# Supplementary Note: Substitutions in a Helical Minibinder Against a MoaD/ThiS Family Protein

The target is a MoaD/ThiS family protein from Burkholderiales; the sequence shown may be one domain of it. The binder is a 94-residue helical minibinder. Every structure and every binding outcome below is computed by a model, and none is measured in the laboratory.

Target sequence: MSLPNDPDDAPTSLSFTVTVNAQARTLPAASTLADLMALIGETSTATAPATATAVNGEFVPISRRAARTLREGDQVTCFQLIVGG

Starting binder sequence: PSFEEILRKIEEAMERVIENQGDIEVVKDNIEEFFYLYMLLKQRRAKEAIREALRILKRAFKRFSPKVRRRFIEHLRGLLRDPEEIREIERLLN

Modelled complex:
């Protein structure tokens, strides 16, 4: 039988790694930027934006985070939007 | 990105708002981008580039419809928590 149960964390070929502010994070395949933001506990709304995001140097607005599928090696920048940095 | 590149992206975002004022999602997305780029300049303490960014904004704001102006001000007040900075920018835009 194959090994999916126990040996390790049965990571499949379906997981991948991105960086978030240069810190590596592993995600299930097909994770979007919105999924990543939820995983790290960050939420932004149109009326209370707390964090801006860019992927590989390109800004991704909140409205498009759910459509931005991440790939192996994507570099995500999360930038705090609160005054004073 | 260089200060010149950030300022160019600010100008492009403002032009997209002007060209798409009836598309609320395009307007919202580009206002968000403006504040992202503005805060990058603030993080790097780029005083001269910040002044130029605000000059670009002032010129564009005159071309915004009343609805777009209101939405921009809502983002400004929700994003910048320094009341003095908010008042200075609002004064500039009046």
């Amino acid at each position: 039988m194959s090994l999916p149960n126990d040996p390790d964390d049965a990571p499949t070929s379906l997981s991948f790694t991105v960086t978030v502010n240069a810190q590596a994070r592993t995600l299930p395949a097909a994770s979007t930027l919105a999924d990543l933001m939820a995983l790290i506990g960050e939420t932004s709304t149109a009326t209370a934006p707390a964090t801006a995001t860019a992927v590989n140097g390109e800004f991704v607005p909140i409205s498009r985070r759910a459509a931005r599928t991440l790939r192996e090696g994507d570099q995500v920048t999360c930038f705090q939007l609160i005054v004073g940095g | 990105p260089s200060f010149e590149e950030i300022l160019r992206k600010i100008e492009e975002a403002m032009e997209r708002v002007i060209e798409n004022q009836g598309d609320i999602e395009v307007v919202k997305d580009n206002i968000e981008e403006f504040f992202y780029l503005y805060m990058l300049l603030k993080q790097r303490r780029a005083k001269e580039a910040i002044r130029e960014a605000l000059r670009i904004l002032k010129r564009a704001f005159k071309r915004f419809s009343p609805k777009v102006r209101r939405r921009f001000i809502e983002h400004l007040r929700g994003l910048l928590r320094d009341p003095e900075e908010i008042r200075e920018i609002e004064r500039l835009l009046n």

In the starting model, helix 2 of the binder supplies most of the interface. Its Tyr36 lies against Ala52, Phe59 and Phe79 of the target, and its Met39 and Gln43 also meet target Phe79. Binder Glu32 contacts target Phe59 and Ile62 and hydrogen-bonds to the backbone of Ile62, while binder Glu33 adds contact with Phe59. Binder Asp29 touches target Pro61 and hydrogen-bonds to Ser63. At the other edge, binder Leu79, in helix 4, meets target Leu81, and binder Arg81, in the loop that follows, meets target Val83.

Each mutant is built on the running best, meaning the best design so far, and replaces it only if its predicted binding is better.

## 1. Mutant p.Leu79Tyr

Here is the call for p.Leu79Tyr: predicted binding is up. The mutation sits in helix 4 of the binder. Leu79 contacts target Leu81; Tyr79 instead lies against target Thr51 and Ala52, and the modelled pose shifts. A plausible reason is that the larger tyrosine, both aromatic and polar, suits this mixed surface better than leucine. The mutation is carried forward.

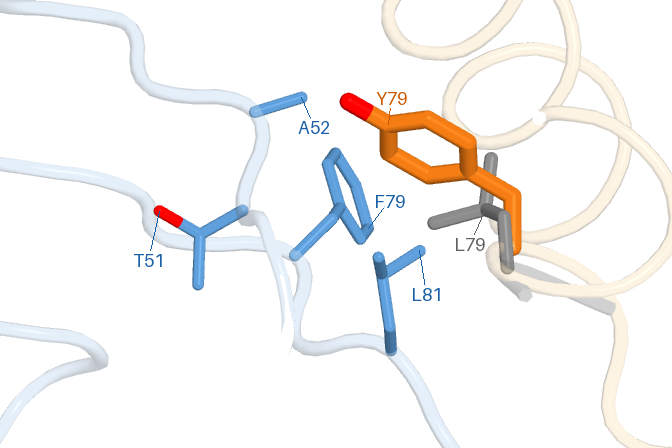
Close-up of p.Leu79Tyr, with the old side chain in gray, the new one in orange and target residues Thr51, Ala52, Phe79 and Leu81 in blue; the old binder is laid onto the new pose. The close-ups each come from a single predicted structure, whose polar contacts are dashed; some don't hold up in repeat predictions, and the text doesn't count them.

## 2. Mutant p.Tyr36Met

Bearing the p.Tyr36Met substitution, the binder is predicted to bind the target much less strongly. In the running best, Tyr36 of helix 2 lies among target Ala52, Ala54, Phe59 and Phe79. With Met36 the model finds no placement it trusts, so no new contacts can be read. Methionine is nonpolar but lacks an aromatic ring, which may matter beside two phenylalanines. Tyr36 stays.

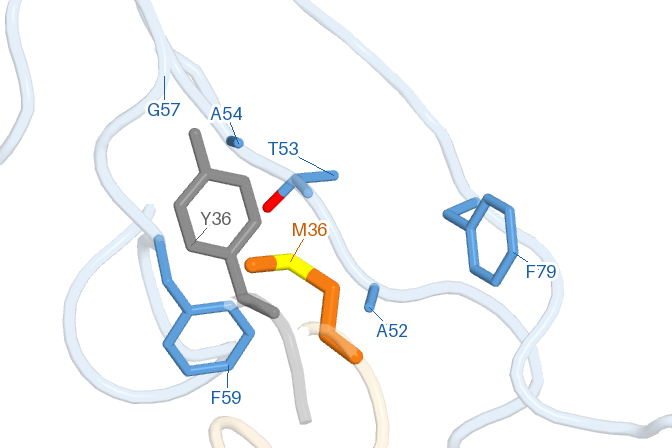
Close-up of p.Tyr36Met with target residues Ala52, Thr53, Ala54, Gly57, Phe59 and Phe79.

## 3. Mutant p.Leu40Arg

Carrying p.Leu40Arg, the binder forms an interaction with the target that is predicted to be weaker than that of the running best. Leu40, in helix 2, only grazes target Phe79, whereas Arg40 makes fuller contact with it. The pose shifts, however, and binder Tyr79 exchanges target Thr51 and Ala52 for Pro49. The gain at position 40 may not repay that disturbance. Leu40 is retained.

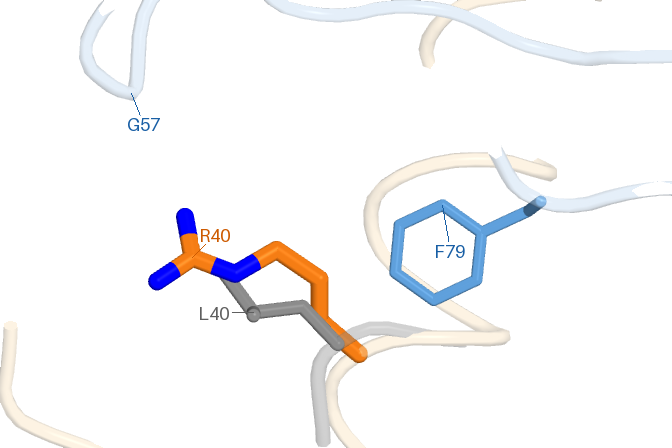
Close-up of p.Leu40Arg with target residues Gly57 and Phe79.

## 4. Mutant p.Asp29Lys

Variant p.Asp29Lys: predicted affinity loss. Asp29 sits in helix 2, touching target Pro61 and hydrogen-bonding to target Ser63. Lys29 keeps the proline contact but not the hydrogen bond. Elsewhere, binder Arg81 gains a hydrogen bond to the backbone of target Gln80, evidently without making up the difference. The likely cost is the lost polar link to Ser63 as an acidic side chain becomes a basic one. Asp29 remains.

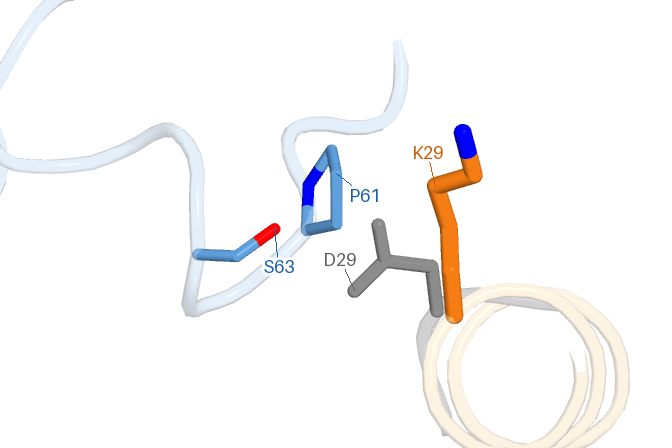
Close-up of p.Asp29Lys with target residues Pro61 and Ser63.

## 5. Mutant p.Glu32Asp/p.Arg81Lys

When p.Glu32Asp/p.Arg81Lys is introduced, the complex with the target is predicted to be weaker. Glu32, in helix 2, contacts target Phe59 and Ile62 and hydrogen-bonds to the backbone of Ile62. Asp32 keeps only the Phe59 contact, perhaps because its side chain is shorter. In the loop after helix 4, Lys81 still meets target Ile82, as Arg81 does. The contacts point towards position 32, but the paired test cannot assign the loss. Neither mutation is kept.

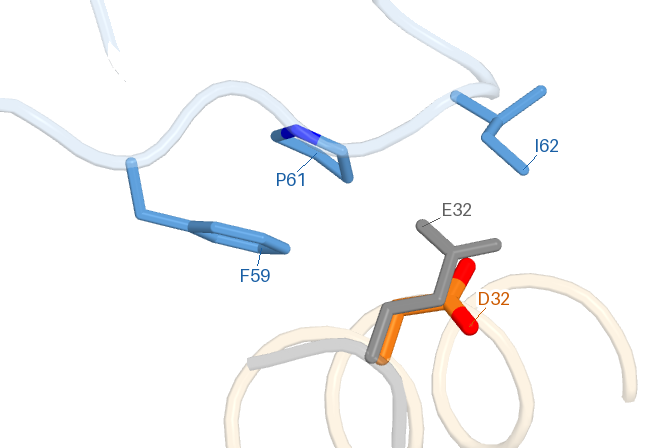
Close-up of p.Glu32Asp with target residues Phe59, Pro61 and Ile62.

## 6. Mutant p.Glu32Ala

Here is the call for p.Glu32Ala: predicted binding is sharply down. This mutation tests position 32 of the binder alone. Alanine is small and uncharged, so it cannot reproduce the side-chain hydrogen bond that Glu32 makes to the backbone of target Ile62. The model gives no trustworthy pose, leaving the fate of the Phe59 and Ile62 contacts unknown. Glu32 stays.

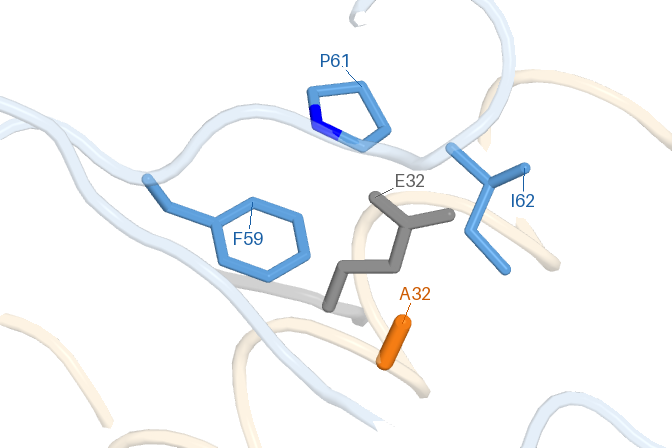
Close-up of p.Glu32Ala with target residues Phe59, Pro61 and Ile62.

## 7. Mutant p.Glu32Met

Bearing the p.Glu32Met substitution, the binder is predicted to bind the target far less strongly. Methionine restores much of the length that alanine lacks, but not the charge or the hydrogen bond to the backbone of target Ile62. Once more the pose is too uncertain to interpret contact by contact. The result suggests that side-chain length alone cannot replace glutamate here. The running best is unchanged.

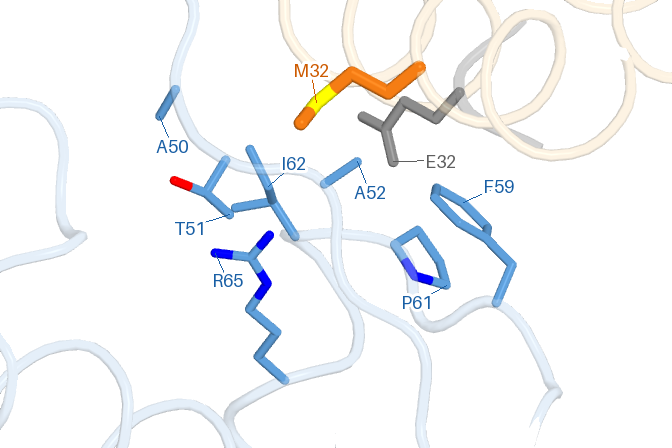
Close-up of p.Glu32Met with target residues Ala50, Thr51, Ala52, Phe59, Pro61, Ile62 and Arg65.

## 8. Mutant p.Glu32Phe/p.Arg81Trp

Carrying p.Glu32Phe/p.Arg81Trp, the binder forms an interaction with the target that is predicted to be much weaker than that of the running best. Both mutations replace a charged side chain with a bulky aromatic one. In the running best, Glu32 serves target Phe59 and Ile62, and Arg81 contacts target Ile82. The mutant has no reliable pose, so the new contacts are unknown and the loss cannot be divided between the two positions. Both revert.

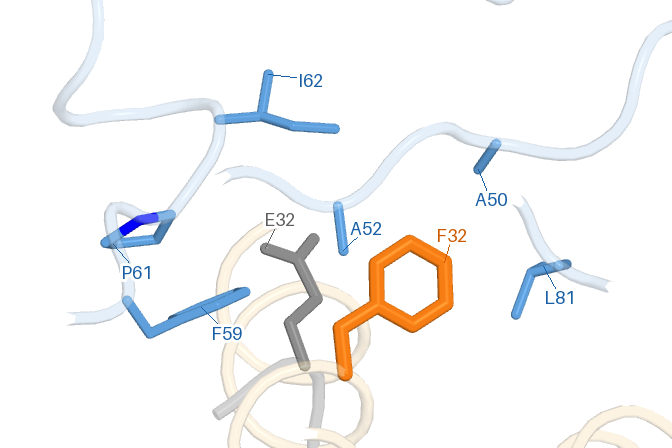
Close-up of p.Glu32Phe with target residues Ala50, Ala52, Phe59, Pro61, Ile62 and Leu81.

## 9. Mutant p.Glu32Gly

Variant p.Glu32Gly: large predicted affinity loss. Here the pose can be read. Gly32 just brushes target Phe59, and both the contact with target Ile62 and the hydrogen bond to its backbone are gone. Glycine has no side chain with which to make them, which is probably the main problem. Glu32 is retained.

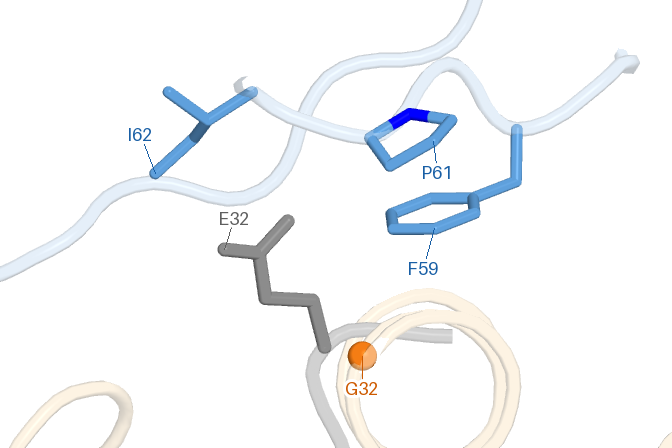
Close-up of p.Glu32Gly with target residues Phe59, Pro61 and Ile62.

## 10. Mutant p.Glu32Leu

When p.Glu32Leu is introduced, the complex with the target is predicted to be much weaker. This comparison is instructive because Leu32 still contacts both target Phe59 and target Ile62. What disappears is the hydrogen bond to the backbone of Ile62, along with the negative charge. Nonpolar contact therefore seems insufficient at this position without glutamate's polar role. Glu32 stays in the running best.

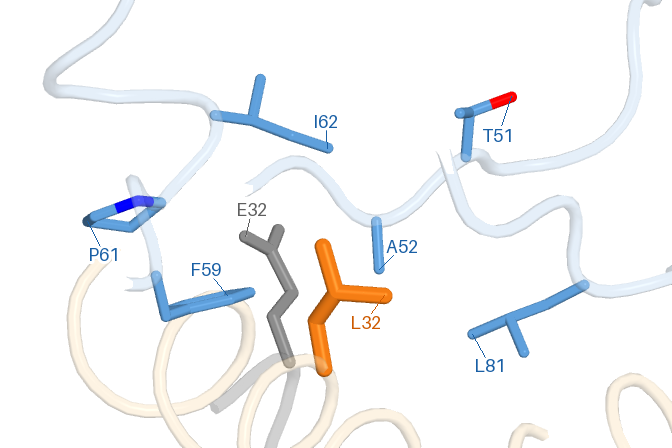
Close-up of p.Glu32Leu with target residues Thr51, Ala52, Phe59, Pro61, Ile62 and Leu81.

## 11. Mutant p.Met39Ala

Here is the call for p.Met39Ala: predicted binding is down. Met39, in helix 2, lies against target Phe79. Ala39 loses that contact and only skims target Leu81, probably because it is too small to fill the same space. The pose also shifts, and binder Tyr79 leaves target Thr51 and Ala52 for Pro49. Met39 is kept.

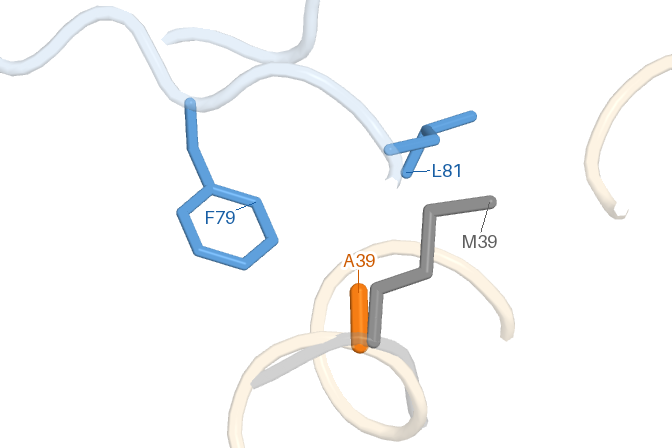
Close-up of p.Met39Ala with target residues Phe79 and Leu81; the old binder is laid onto the new pose.

## 12. Mutant p.Asp23Asn/p.Gly78Ala

Bearing the p.Asp23Asn/p.Gly78Ala substitutions, the binder is predicted to bind the target more strongly. Position 23 lies in a loop and has no lasting target contact before or after the change. Position 78, in helix 4 beside Tyr79, has none as glycine and lightly touches target Ala50 as alanine. So slight a contact hardly explains the gain, and the paired test cannot say which mutation matters. Both are carried forward.

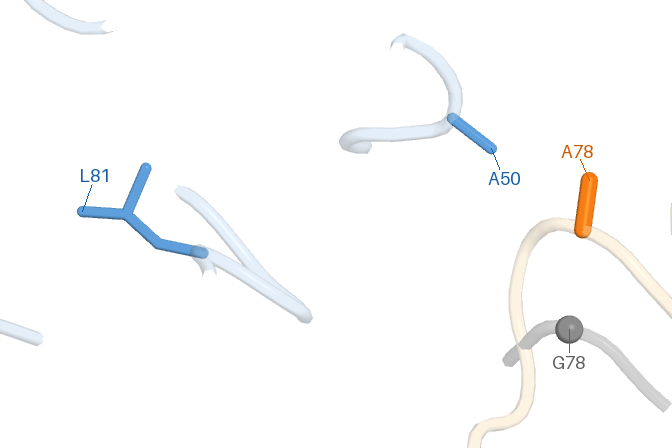
Close-up of p.Gly78Ala with target residues Ala50 and Leu81.

## 13. Mutant p.Glu4Leu

Carrying p.Glu4Leu, the binder forms an interaction with the target that is predicted to be far weaker than that of the running best. Position 4 is in helix 1, away from the interface, and neither Glu4 nor Leu4 holds a steady target contact. The mutation exchanges a charged side chain for a nonpolar one, but the contacts offer no explanation for the size of the loss. Glu4 is retained.

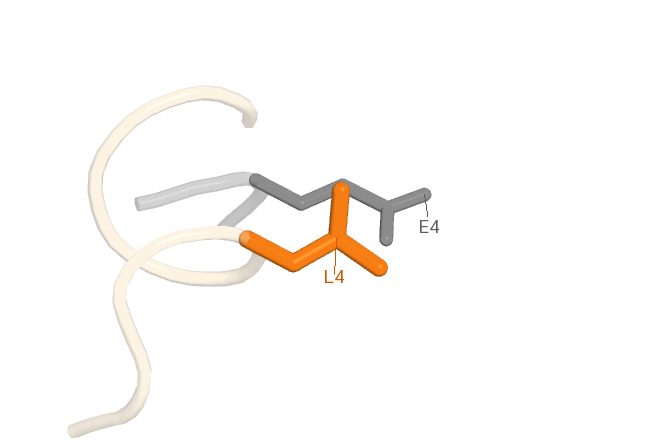
Close-up of p.Glu4Leu, where no target residue is close enough to be drawn.

## 14. Mutant p.Arg81Ser

Variant p.Arg81Ser: predicted affinity loss. This mutation examines loop position 81 on its own. Arg81 lies against target Gln80 and Ile82, whereas Ser81 makes only slight contact with target Ile82 and Val83. Binder Tyr79 also loses target Ala52. Serine is probably too short to cover the surface that arginine reaches. Arg81 stays.

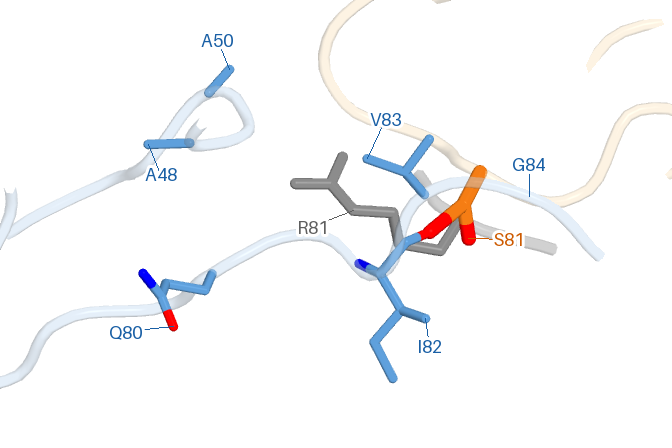
Close-up of p.Arg81Ser with target residues Ala48, Ala50, Gln80, Ile82, Val83 and Gly84.

## 15. Mutant p.Met39Leu

When p.Met39Leu is introduced, the complex with the target is predicted to be tighter. Met39 contacts target Phe79 and Gln80, and Leu39 contacts the same two residues. Both side chains are nonpolar and similar in size, so the interface keeps its character. The listed contacts do not show why leucine comes out ahead. The mutation joins the running best.

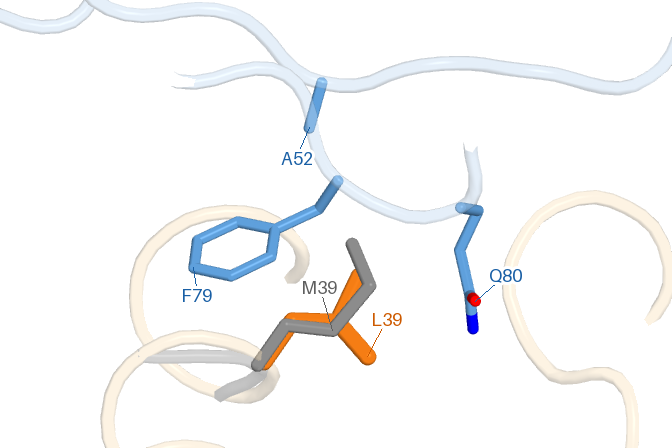
Close-up of p.Met39Leu with target residues Ala52, Phe79 and Gln80.

## 16. Mutant p.Leu80Glu

Here is the call for p.Leu80Glu: predicted binding is sharply down. Leu80, in the loop after helix 4, has only a faint contact with target Gln80, and Glu80 has no steady one. The wider losses are greater: binder Leu39 leaves target Gln80, while binder Tyr79 loses target Thr51 and its own backbone hydrogen bond to Gln80. A charged side chain may suit this position poorly. Leu80 remains.

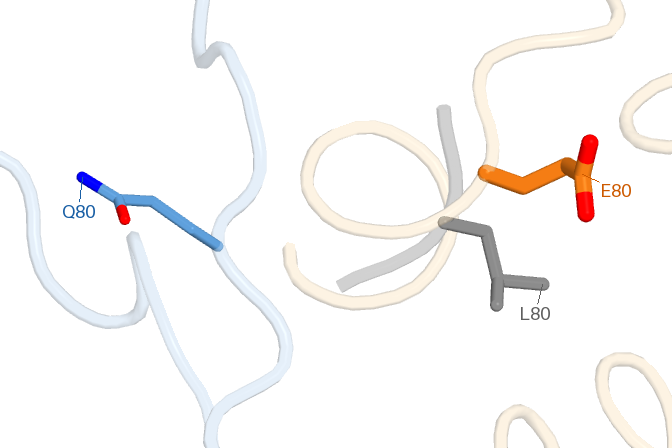
Close-up of p.Leu80Glu with target residue Gln80.

## 17. Mutant p.Glu25Gln

Bearing the p.Glu25Gln substitution, the binder is predicted to bind the target far less strongly. Locally the change looks favorable: Glu25, in helix 2, scarcely meets target Ser63, while Gln25 contacts it and forms a hydrogen bond. Yet the pose shifts, separating binder Leu39 from target Gln80 and binder Tyr79 from target Thr51 and Ala52. Those losses may outweigh the new bond, though they do not fully account for so large a drop. Glu25 is kept.

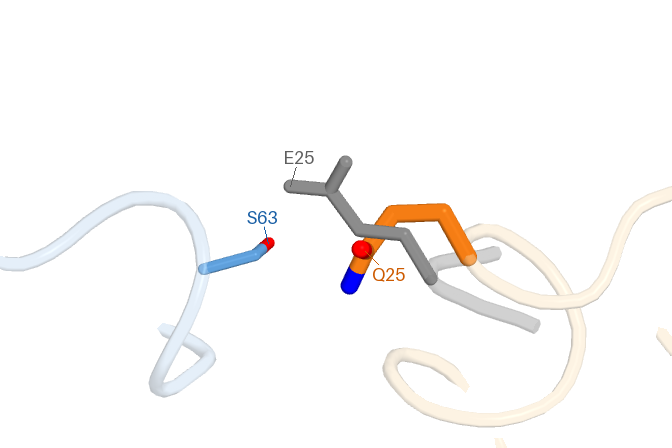
Close-up of p.Glu25Gln with target residue Ser63.

## 18. Mutant p.Leu40Asp

Carrying p.Leu40Asp, the binder forms an interaction with the target that is predicted to match that of the running best. Both Leu40 and Asp40 contact target Phe79. Binder Tyr36 gains target Thr53, while binder Arg81 loses target Ile82, and these changes may roughly cancel. With no predicted advantage, the mutation is not carried forward.

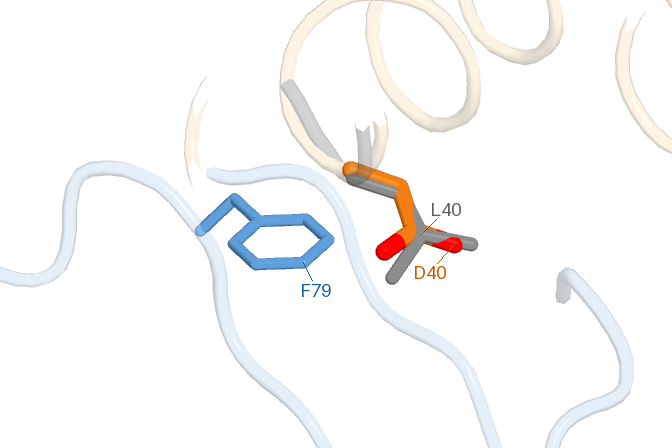
Close-up of p.Leu40Asp with target residue Phe79.

## Final design

The overall best is the mutant from section 15, which combines p.Leu79Tyr, p.Asp23Asn, p.Gly78Ala and p.Met39Leu. Its predicted binding is far better than that of the starting design, and its modelled interface is confident. Whether it binds in reality is unknown.

Final binder sequence: PSFEEILRKIEEAMERVIENQGNIEVVKDNIEEFFYLYLLLKQRRAKEAIREALRILKRAFKRFSPKVRRRFIEHLRAYLRDPEEIREIERLLN

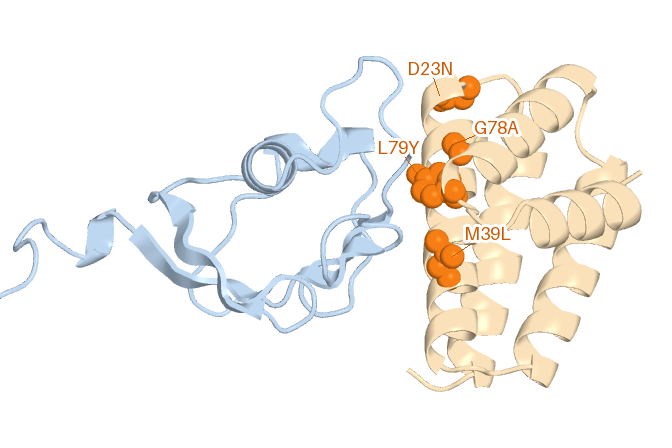
The whole final complex, with the target in pale blue, the binder in pale orange and the side chains that differ from the start shown as orange spheres.

## What this target wants from a binder

The predictions favor a helix that sets an aromatic side chain against target Phe59 and Phe79, flanked by acidic residues that reach the loop at Pro61 to Ser63. Binder Tyr36 fills the aromatic role, and methionine is a poor substitute. Position 32 favors glutamate: every alternative tried there is predicted to be worse, although aspartate and phenylalanine were tested only alongside changes at position 81. Leucine keeps the contacts of Glu32 but not its hydrogen bond, so greasy replacements are best avoided. Asp29 is favored over lysine, in keeping with its link to target Ser63.

Position 39 favors a mid-sized nonpolar side chain, with leucine ahead of methionine and alanine behind both. Position 40 is more tolerant: aspartate matches leucine, but arginine costs binding.

At the second edge, the predictions favor tyrosine over leucine at position 79, arginine over serine at position 81, and leucine over glutamate at position 80. Several weaker mutants also lose Tyr79 contacts, so changes nearby should leave that residue in place.

Some lessons remain open. The benefit of p.Asp23Asn/p.Gly78Ala belongs to the pair, and the losses at Glu4 and Glu25 show that a position with little or no target contact can still matter. A new hydrogen bond is no guarantee of a better prediction if the rest of the interface moves.